# Minibinder variants against a bacterial sugar fermentation stimulation protein homolog

A phenylalanine in a loop, directly after a lysine and an arginine, was the landmark of this site on the target, a bacterial sugar fermentation stimulation protein homolog.

Target sequence: MQFKKELVHGRLIRRYKRFLTDVELDDGTQVLAHCTNSGSMKSCLEEGAEVYLSPVDDPKRKTQYTWEMIRINNNWVGINTSHPNKLAVEALQNNSITGLEGYAHIVPECKIQDSRLDIMAENEKETCFIEVKNVTLKEGPYALFPDAITSRGLKHLETLMRLKEEGYRAVMLYIIQRMDVELFAAAKTIDPAYAEALNRAVDKGVEVFPVQAEVSPTGIFLKRVLPFVQDNV

Starting minibinder, 77 residues: GEEVIKQFNEEQQTFLRNFRDWADDGGDTSGVNATVDESDLDEDDFENLSAKDFMVLFKFLFGPDEDLQQVFKEVLQ

Predicted complex (target, then binder):
């Protein structure tokens, strides 16, 4: 995606209440931005770091800006968690993800059985159910998911395993909003139950697509599928 | 649930889904019955968000015209 408005450059003062961000713009003006990311952001939160903000033209908002990205170790990390699902739908429509091409009908926020999944994609030969996760956690060369214990994420894996057993294609799609990683793995130290469940899901035929985005002030583009490193635990 | 969320813009939908996810992960939703006032915003409480805190933050961030108690209750359905 290209940003529709020119982003505004500044430096991070602080993030508080998860969703509020104080930023000093280049002209010295202090502004309030919305942080869409509800997570801890431990590998992408640094006081004084360069940030880009998207301006919001809504007189009702106290936050005149949305926080889009932060510069960590000379790399842009995407902060806006409103993007991953839309990026995924657009990439499926444009056949931009190797291995996930050729779907004629794409339905976001799909309900099946007693579950809701992020995307259903289908063609004449198959129906594919897809869960989308935002990824910004880095440890060495690894992008890791999750950044905290996630019982909801584990339930999504169980739903995908059941759908695979019923004859559907089932996919975990991890949108990695940083370029300074080379591999993807489950965050086994943070959430060993999730890591075990992902390994079981893969063994049952759930497919893993760790898709790295190129993040810059001009736009965010899905570029490549990273290798998934599966550990047996 | 999702029908009420879709009535909002993209950033508002993300916030409401974060609230739903928080609730699904074991958050205590009894606070959705609380009266909401922007002056209730606690500047220092970063880790222990309540259902009321989500509603106060949503009102502060976006200034919606809707009945927040009703909206947040419907998100949980």
């Amino acid at each position: 995606m290209q940003f529709k408005k020119e982003l505004v450059h500044g430096r991070l003062i602080r993030r508080y209440k998860r969703f509020l961000t104080d930023v000093e713009l280049d002209d010295g003006t202090q502004v309030l931005a919305h942080c869409t990311n509800s997570g801890s952001m431990k590998s992408c939160l640094e006081e004084g770091a360069e940030v880009y903000l998207s301006p919001v033209d809504d007189p009702k908002r106290k936050t005149q800006y949305t926080w889009e990205m932060i510069r960590i170790n000379n790399n842009w990390v995407g902060i806006n968690t409103s993007h991953p699902n839309k990026l995924a739908v657009e990439a499926l429509q444009n056949n931009s993800i190797t291995g996930l091409e050729g779907y004629a009908h794409i339905v976001p926020e799909c309900k099946i059985q007693d579950s809701r999944l992020d995307i259903m994609a289908e063609n004449e030969k198959e129906t594919c159910f897809i869960e989308v996760k935002n990824v910004t956690l880095k440890e060495g060369p690894y992008a890791l998911f999750p950044d905290a214990i996630t019982s909801r994420g584990l339930k999504h894996l169980e739903t995908l395993m059941r759908l695979k057993e019923e004859g559907y294609r089932a996919v975990m799609l991890y949108i990695i909003q940083r370029m300074d990683v080379e591999l993807f793995a489950a965050a086994k130290t943070i959430d060993p139950a999730y890591a075990e469940a992902l390994n079981r899901a893969v063994d049952k035929g759930v497919e893993v697509f760790p898709v790295q985005a190129e993040v810059s002030p001009t736009g965010i583009f899905l570029k490549r599928v990273l290798p998934f490193v599966q550990d047996n635990v | 649930g999702e029908e009420v969320i879709k009535q909002f813009n993209e950033e508002q939908q993300t916030f409401l889904r974060n609230f739903r996810d928080w609730a699904d992960d074991g958050g205590d939703t009894s606070g959705v019955n609380a009266t909401v006032d922007e002056s209730d915003l606690d500047e220092d409480d970063f880790e222990n968000l309540s259902a009321k805190d989500f509603m106060v933050l949503f009102k502060f961030l976006f200034g919606p015209d809707e009945d927040l108690q009703q909206v947040f209750k419907e998100v949980l359905q």

All structures and binding outcomes here were computed, and none was measured. Each step made one mutation in the best binder so far, called the baseline, and only improvements were carried forward.

## 1. F60Y

The F60Y variant was predicted to bind the target as well as the baseline. In binder helix 5, either ring lay against target L20, L32 and K62. Tyrosine added hydrogen bonds to target K62 without net benefit, perhaps because they only replaced bonds to water.

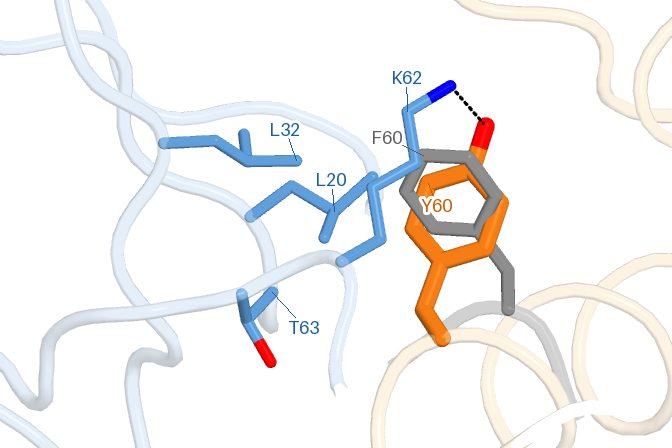
F60Y, with the old side chain in gray, the new one in orange, and target L20, L32, K62 and T63 in blue. In every panel, a dashed line is a polar contact in that particular model; the description keeps to bonds found in a majority of the models.

## 2. D25L

The modeled complex suggested that D25L loosened binding relative to the baseline. In binder helix 2, aspartate had hydrogen-bonded to target S151 and the R152 backbone and formed a salt bridge with that arginine. Leucine instead rested against target R152 and K155, bonding to the lysine through its backbone. The pose also shifted, so the cost may not have been purely local.

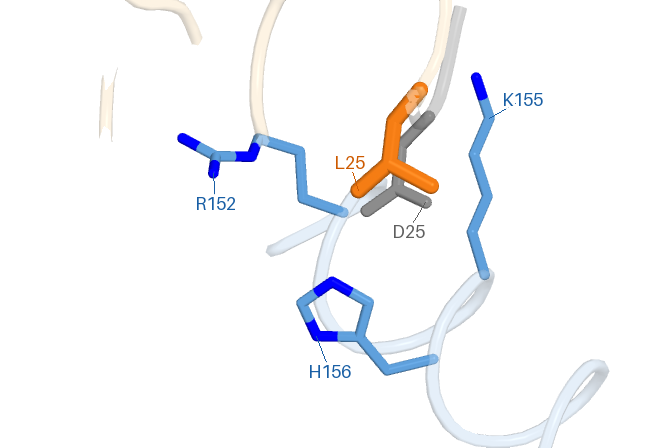
D25L near target R152, K155 and H156, with the old binder overlaid on the new pose.

## 3. E11D

Model output for E11D indicated impaired binding. From helix 2, binder E11 had reached target H34, T36, R61 and T66. Aspartate kept the salt bridge to target R61 and the hydrogen bond to T66, but lost the H34 hydrogen bond and the close packing. With charge unchanged, glutamate's extra methylene probably supplied useful reach.

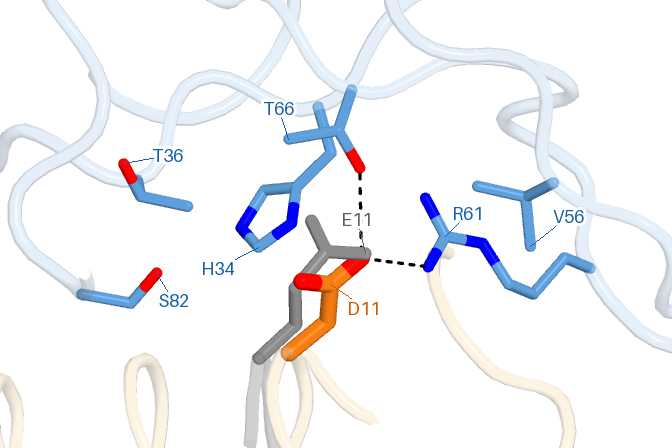
E11D among target H34, T36, R61 and T66.

## 4. D25Q

The D25Q variant was computed to be as good a binder as the baseline. Glutamine gave up aspartate's bonds to target S151 and R152 and found no lasting partner. Either those bonds contributed little, or changes elsewhere compensated, such as a new salt bridge from binder E38 to target K62.

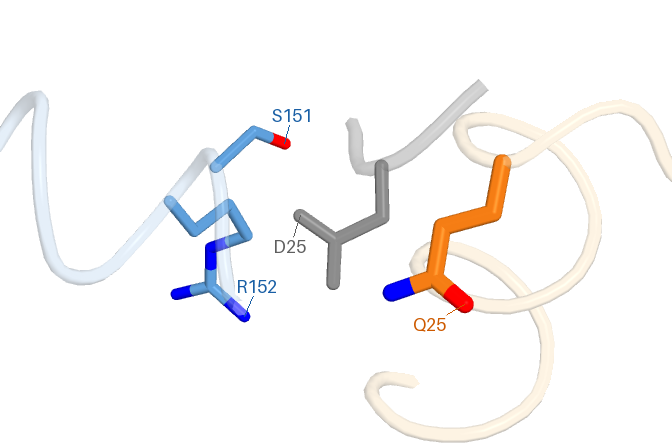
D25Q beside target S151 and R152.

## 5. D25N

In the modeled complex, D25N weakened binding relative to the baseline. Asparagine lost aspartate's polar bonds and only grazed target R152, while binder L61 lost its packing on target L20 and its hydrogen bond to T63. Loss of charge alone could not explain the result, since neutral glutamine had been tolerated.

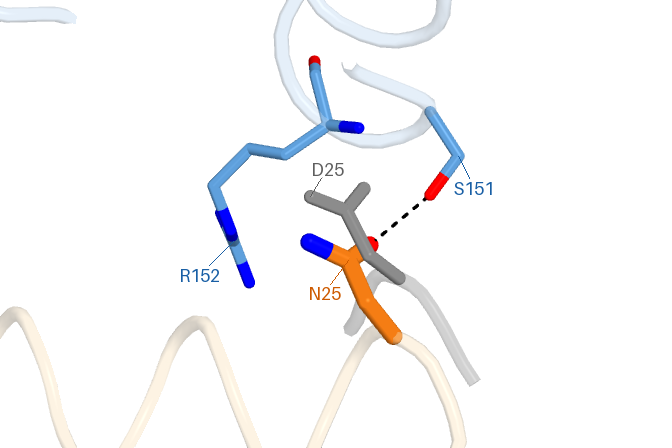
D25N beside target S151 and R152.

## 6. F15I

For F15I, the model reported severely impaired binding. Binder F15, in helix 2, had lain against target F19, the loop phenylalanine. Isoleucine touched target H34 instead, and binder E11 and T14 lost their hydrogen bonds to target H34 and S82, respectively. The branched side chain apparently both removed an aromatic pairing and disturbed its polar neighbors.

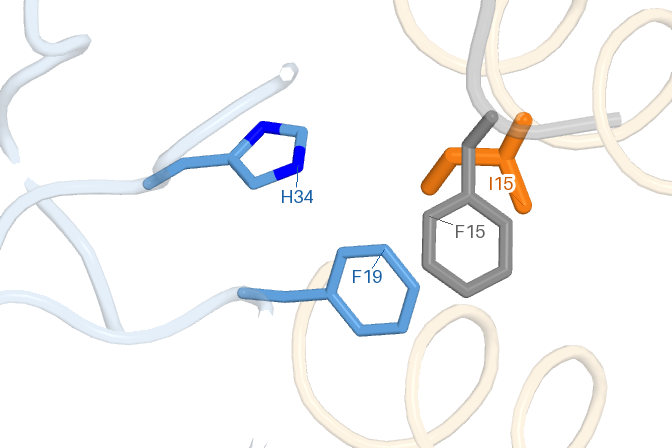
F15I with target F19 and H34.

## 7. D44V

The D44V variant was predicted to be a better binder than the baseline. In this binder loop, aspartate had scarcely reached target K17 despite their opposite charges. Valine packed against the lysine and hydrogen-bonded to it through the binder backbone. Lysine's long hydrocarbon stem plausibly suited a small nonpolar neighbor. D44V entered the baseline.

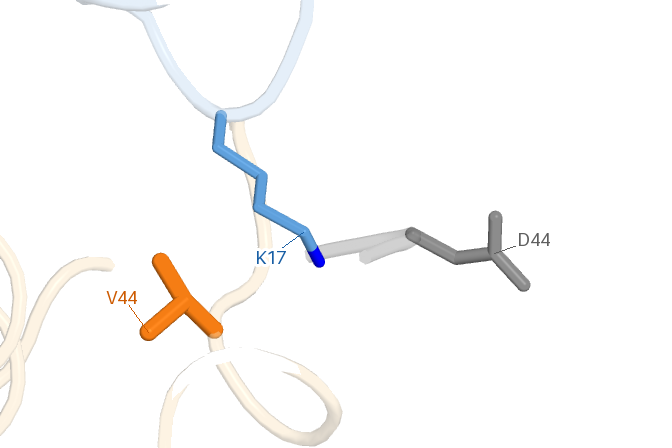
D44V beside target K17, with the old binder overlaid on the new pose.

## 8. L41H

The modeled complex suggested that L41H greatly loosened binding relative to the new baseline. Binder L41, in helix 4, had packed against target K17 and offered it a backbone hydrogen bond. Histidine kept only the packing. Its polar ring may have fitted the lysine less well, though the contacts did not fully explain so large a loss.

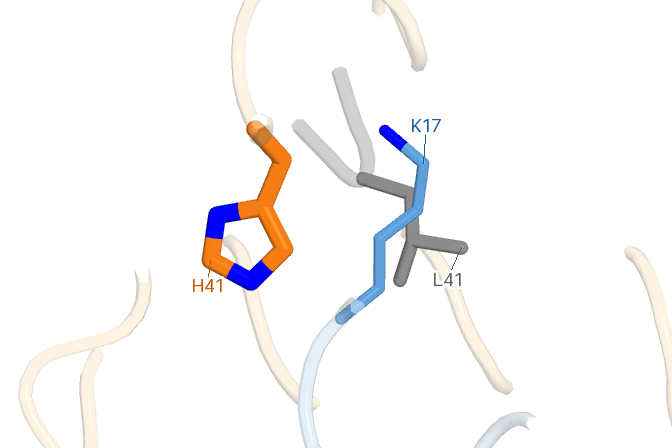
L41H beside target K17, with the old binder overlaid on the new pose.

## 9. E10T

Model output for E10T showed unaltered binding. Threonine preserved this helix 2 position's contact with target S82 but dropped the salt bridge to target K86. That ion pair seemed dispensable, as is common where water competes for the charges.

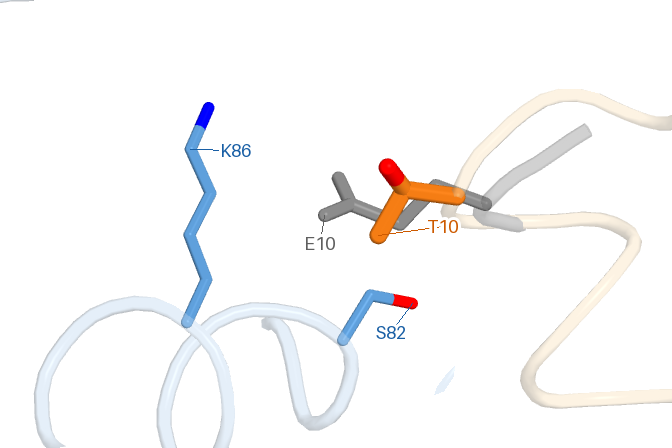
E10T with target S82 and K86.

## 10. D21E

The D21E variant was expected to bind as well as the baseline. Both acids, projecting from binder helix 2, lay against target R152 and formed a salt bridge with it. The flexible arginine presumably accommodated the added length.

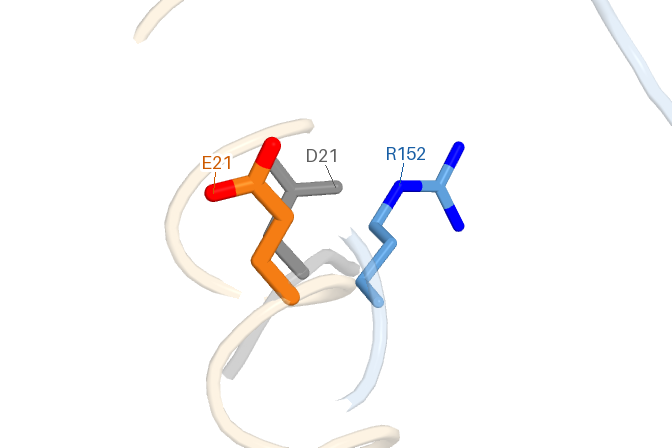
D21E beside target R152.

## 11. D65N

According to the modeled complex, D65N did not change binding. The binder loop lost its salt bridge to target K60, and asparagine made no persistent contact. Binder P64 settled against that lysine, possibly offsetting the loss.

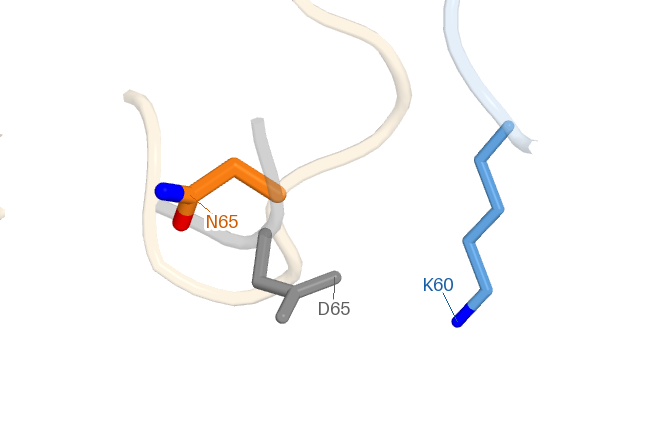
D65N beside target K60.

## 12. F46D

For F46D, the model reported improved binding. In the baseline, this binder loop phenylalanine had touched target R15, K17 and R18, with its backbone bonded to R18. Aspartate contacted only target K17, packing against it and hydrogen-bonding to its backbone. An acid probably suited this basic stretch better than a ring, although no salt bridge appeared. F46D joined D44V in the baseline.

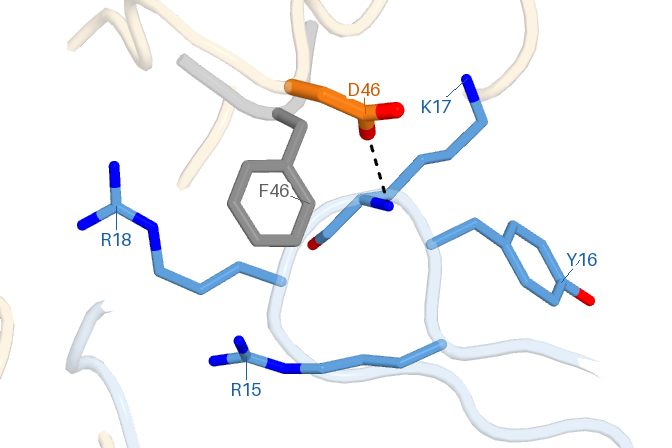
F46D along target R15, Y16, K17 and R18.

## 13. E2L

The E2L variant was predicted to match the baseline as a binder. In helix 1, binder E2 had formed a salt bridge with target R116 while sitting near the like charge of target E109. Leucine retained only the packing against R116, so the lost attraction and relieved repulsion may have canceled.

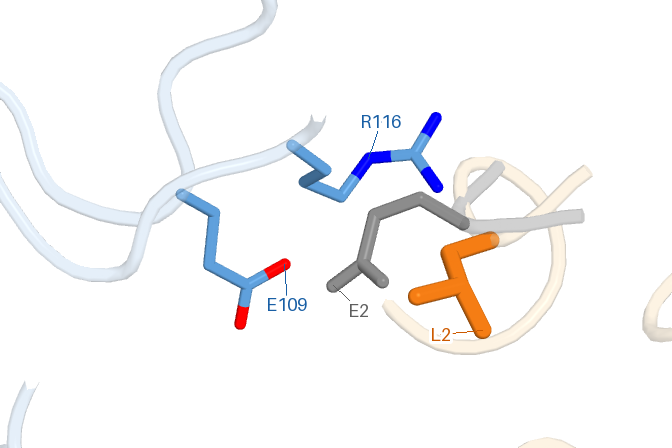
E2L with target E109 and R116.

## 14. R17Y

The modeled complex suggested that R17Y left binding at the baseline level. Binder R17, in helix 2, only brushed target E109 in this baseline, and tyrosine did likewise. There was apparently little to lose.

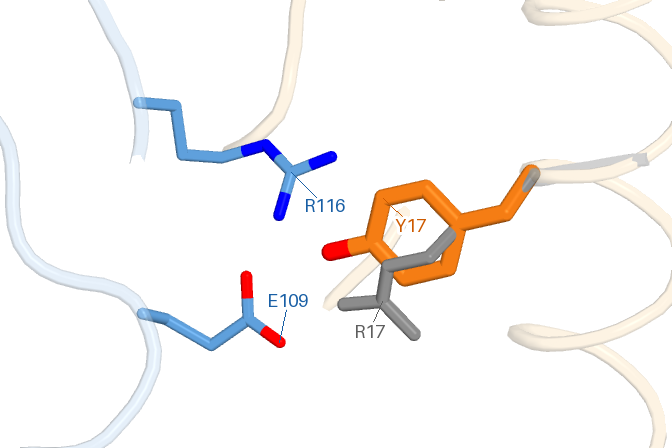
R17Y near target E109 and R116.

## 15. L61I

Model output for L61I showed improved binding. In binder helix 5, both isomers packed against target L20, H34 and T63 and made backbone hydrogen bonds to target K62 and T63. The differences lay elsewhere: binder E11 gained packing on target H34 and T36, and binder L49 on target F19. The altered branching may have seated the surrounding interface more snugly. L61I was carried forward.

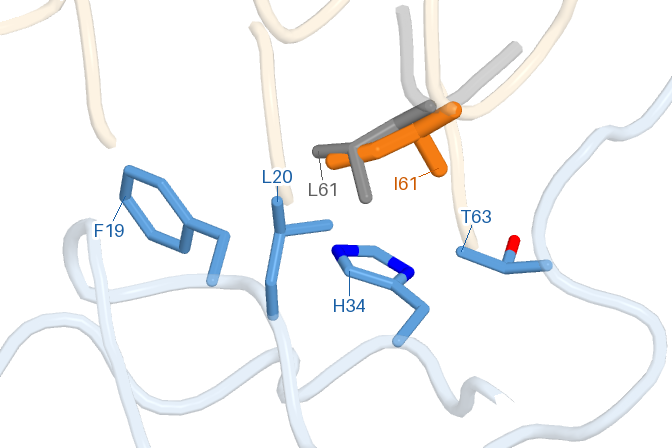
L61I among target F19, L20, H34 and T63.

## 16. D25E

The D25E variant was computed to bind about as well as the baseline. Glutamate kept the hydrogen bonds to target S151 and the R152 backbone, and also packed on S151 and bonded to its backbone. As with glutamine, changing these local contacts had little effect.

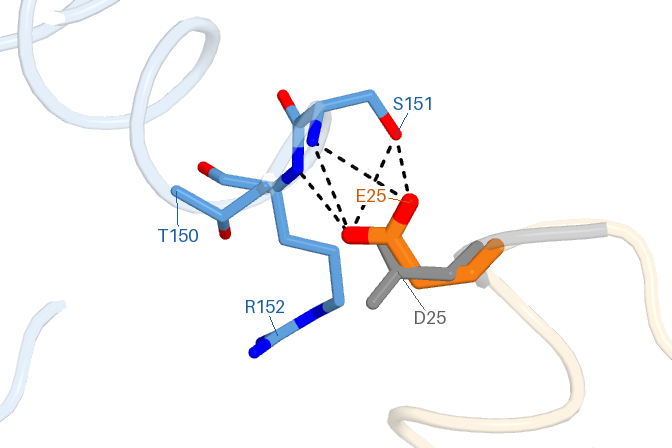
D25E with target T150, S151 and R152.

## The best design

The best design was D44V+F46D+L61I, predicted to bind far better than the start, with a confidently modeled interface.

Final sequence: GEEVIKQFNEEQQTFLRNFRDWADDGGDTSGVNATVDESDLDEVDDENLSAKDFMVLFKFIFGPDEDLQQVFKEVLQ

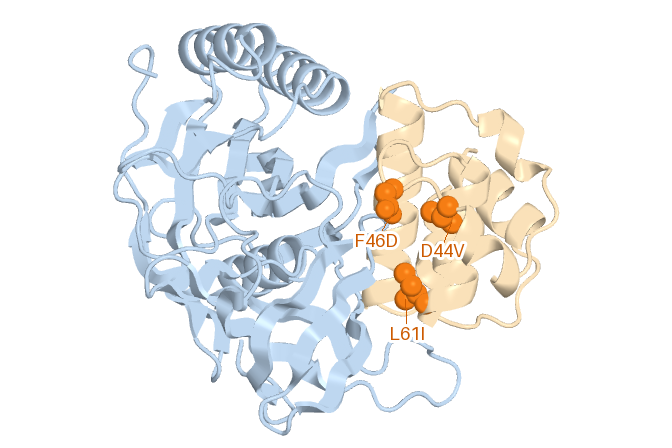
The whole final complex, with the target in pale blue, the binder in pale orange and the side chains of D44V+F46D+L61I as orange spheres.

## What this target wants from a binder

Around target K17, the predictions favored leucine at binder position 41, a small nonpolar side chain at 44 and an acid at 46. Histidine at 41 was very costly. Around target F19, L20 and H34, they favored an aromatic ring at binder position 15, the full reach of glutamate at 11 and isoleucine over leucine at 61. Isoleucine at 15 and the shorter acid at 11 were changes to avoid.

Binder positions 2, 10, 17, 21, 60 and 65 each tolerated the one substitution tried, even where a salt bridge disappeared. At binder position 25, the predictions accepted aspartate, glutamate or glutamine and disfavored leucine and asparagine, a pattern that neither charge nor local contacts fully explained.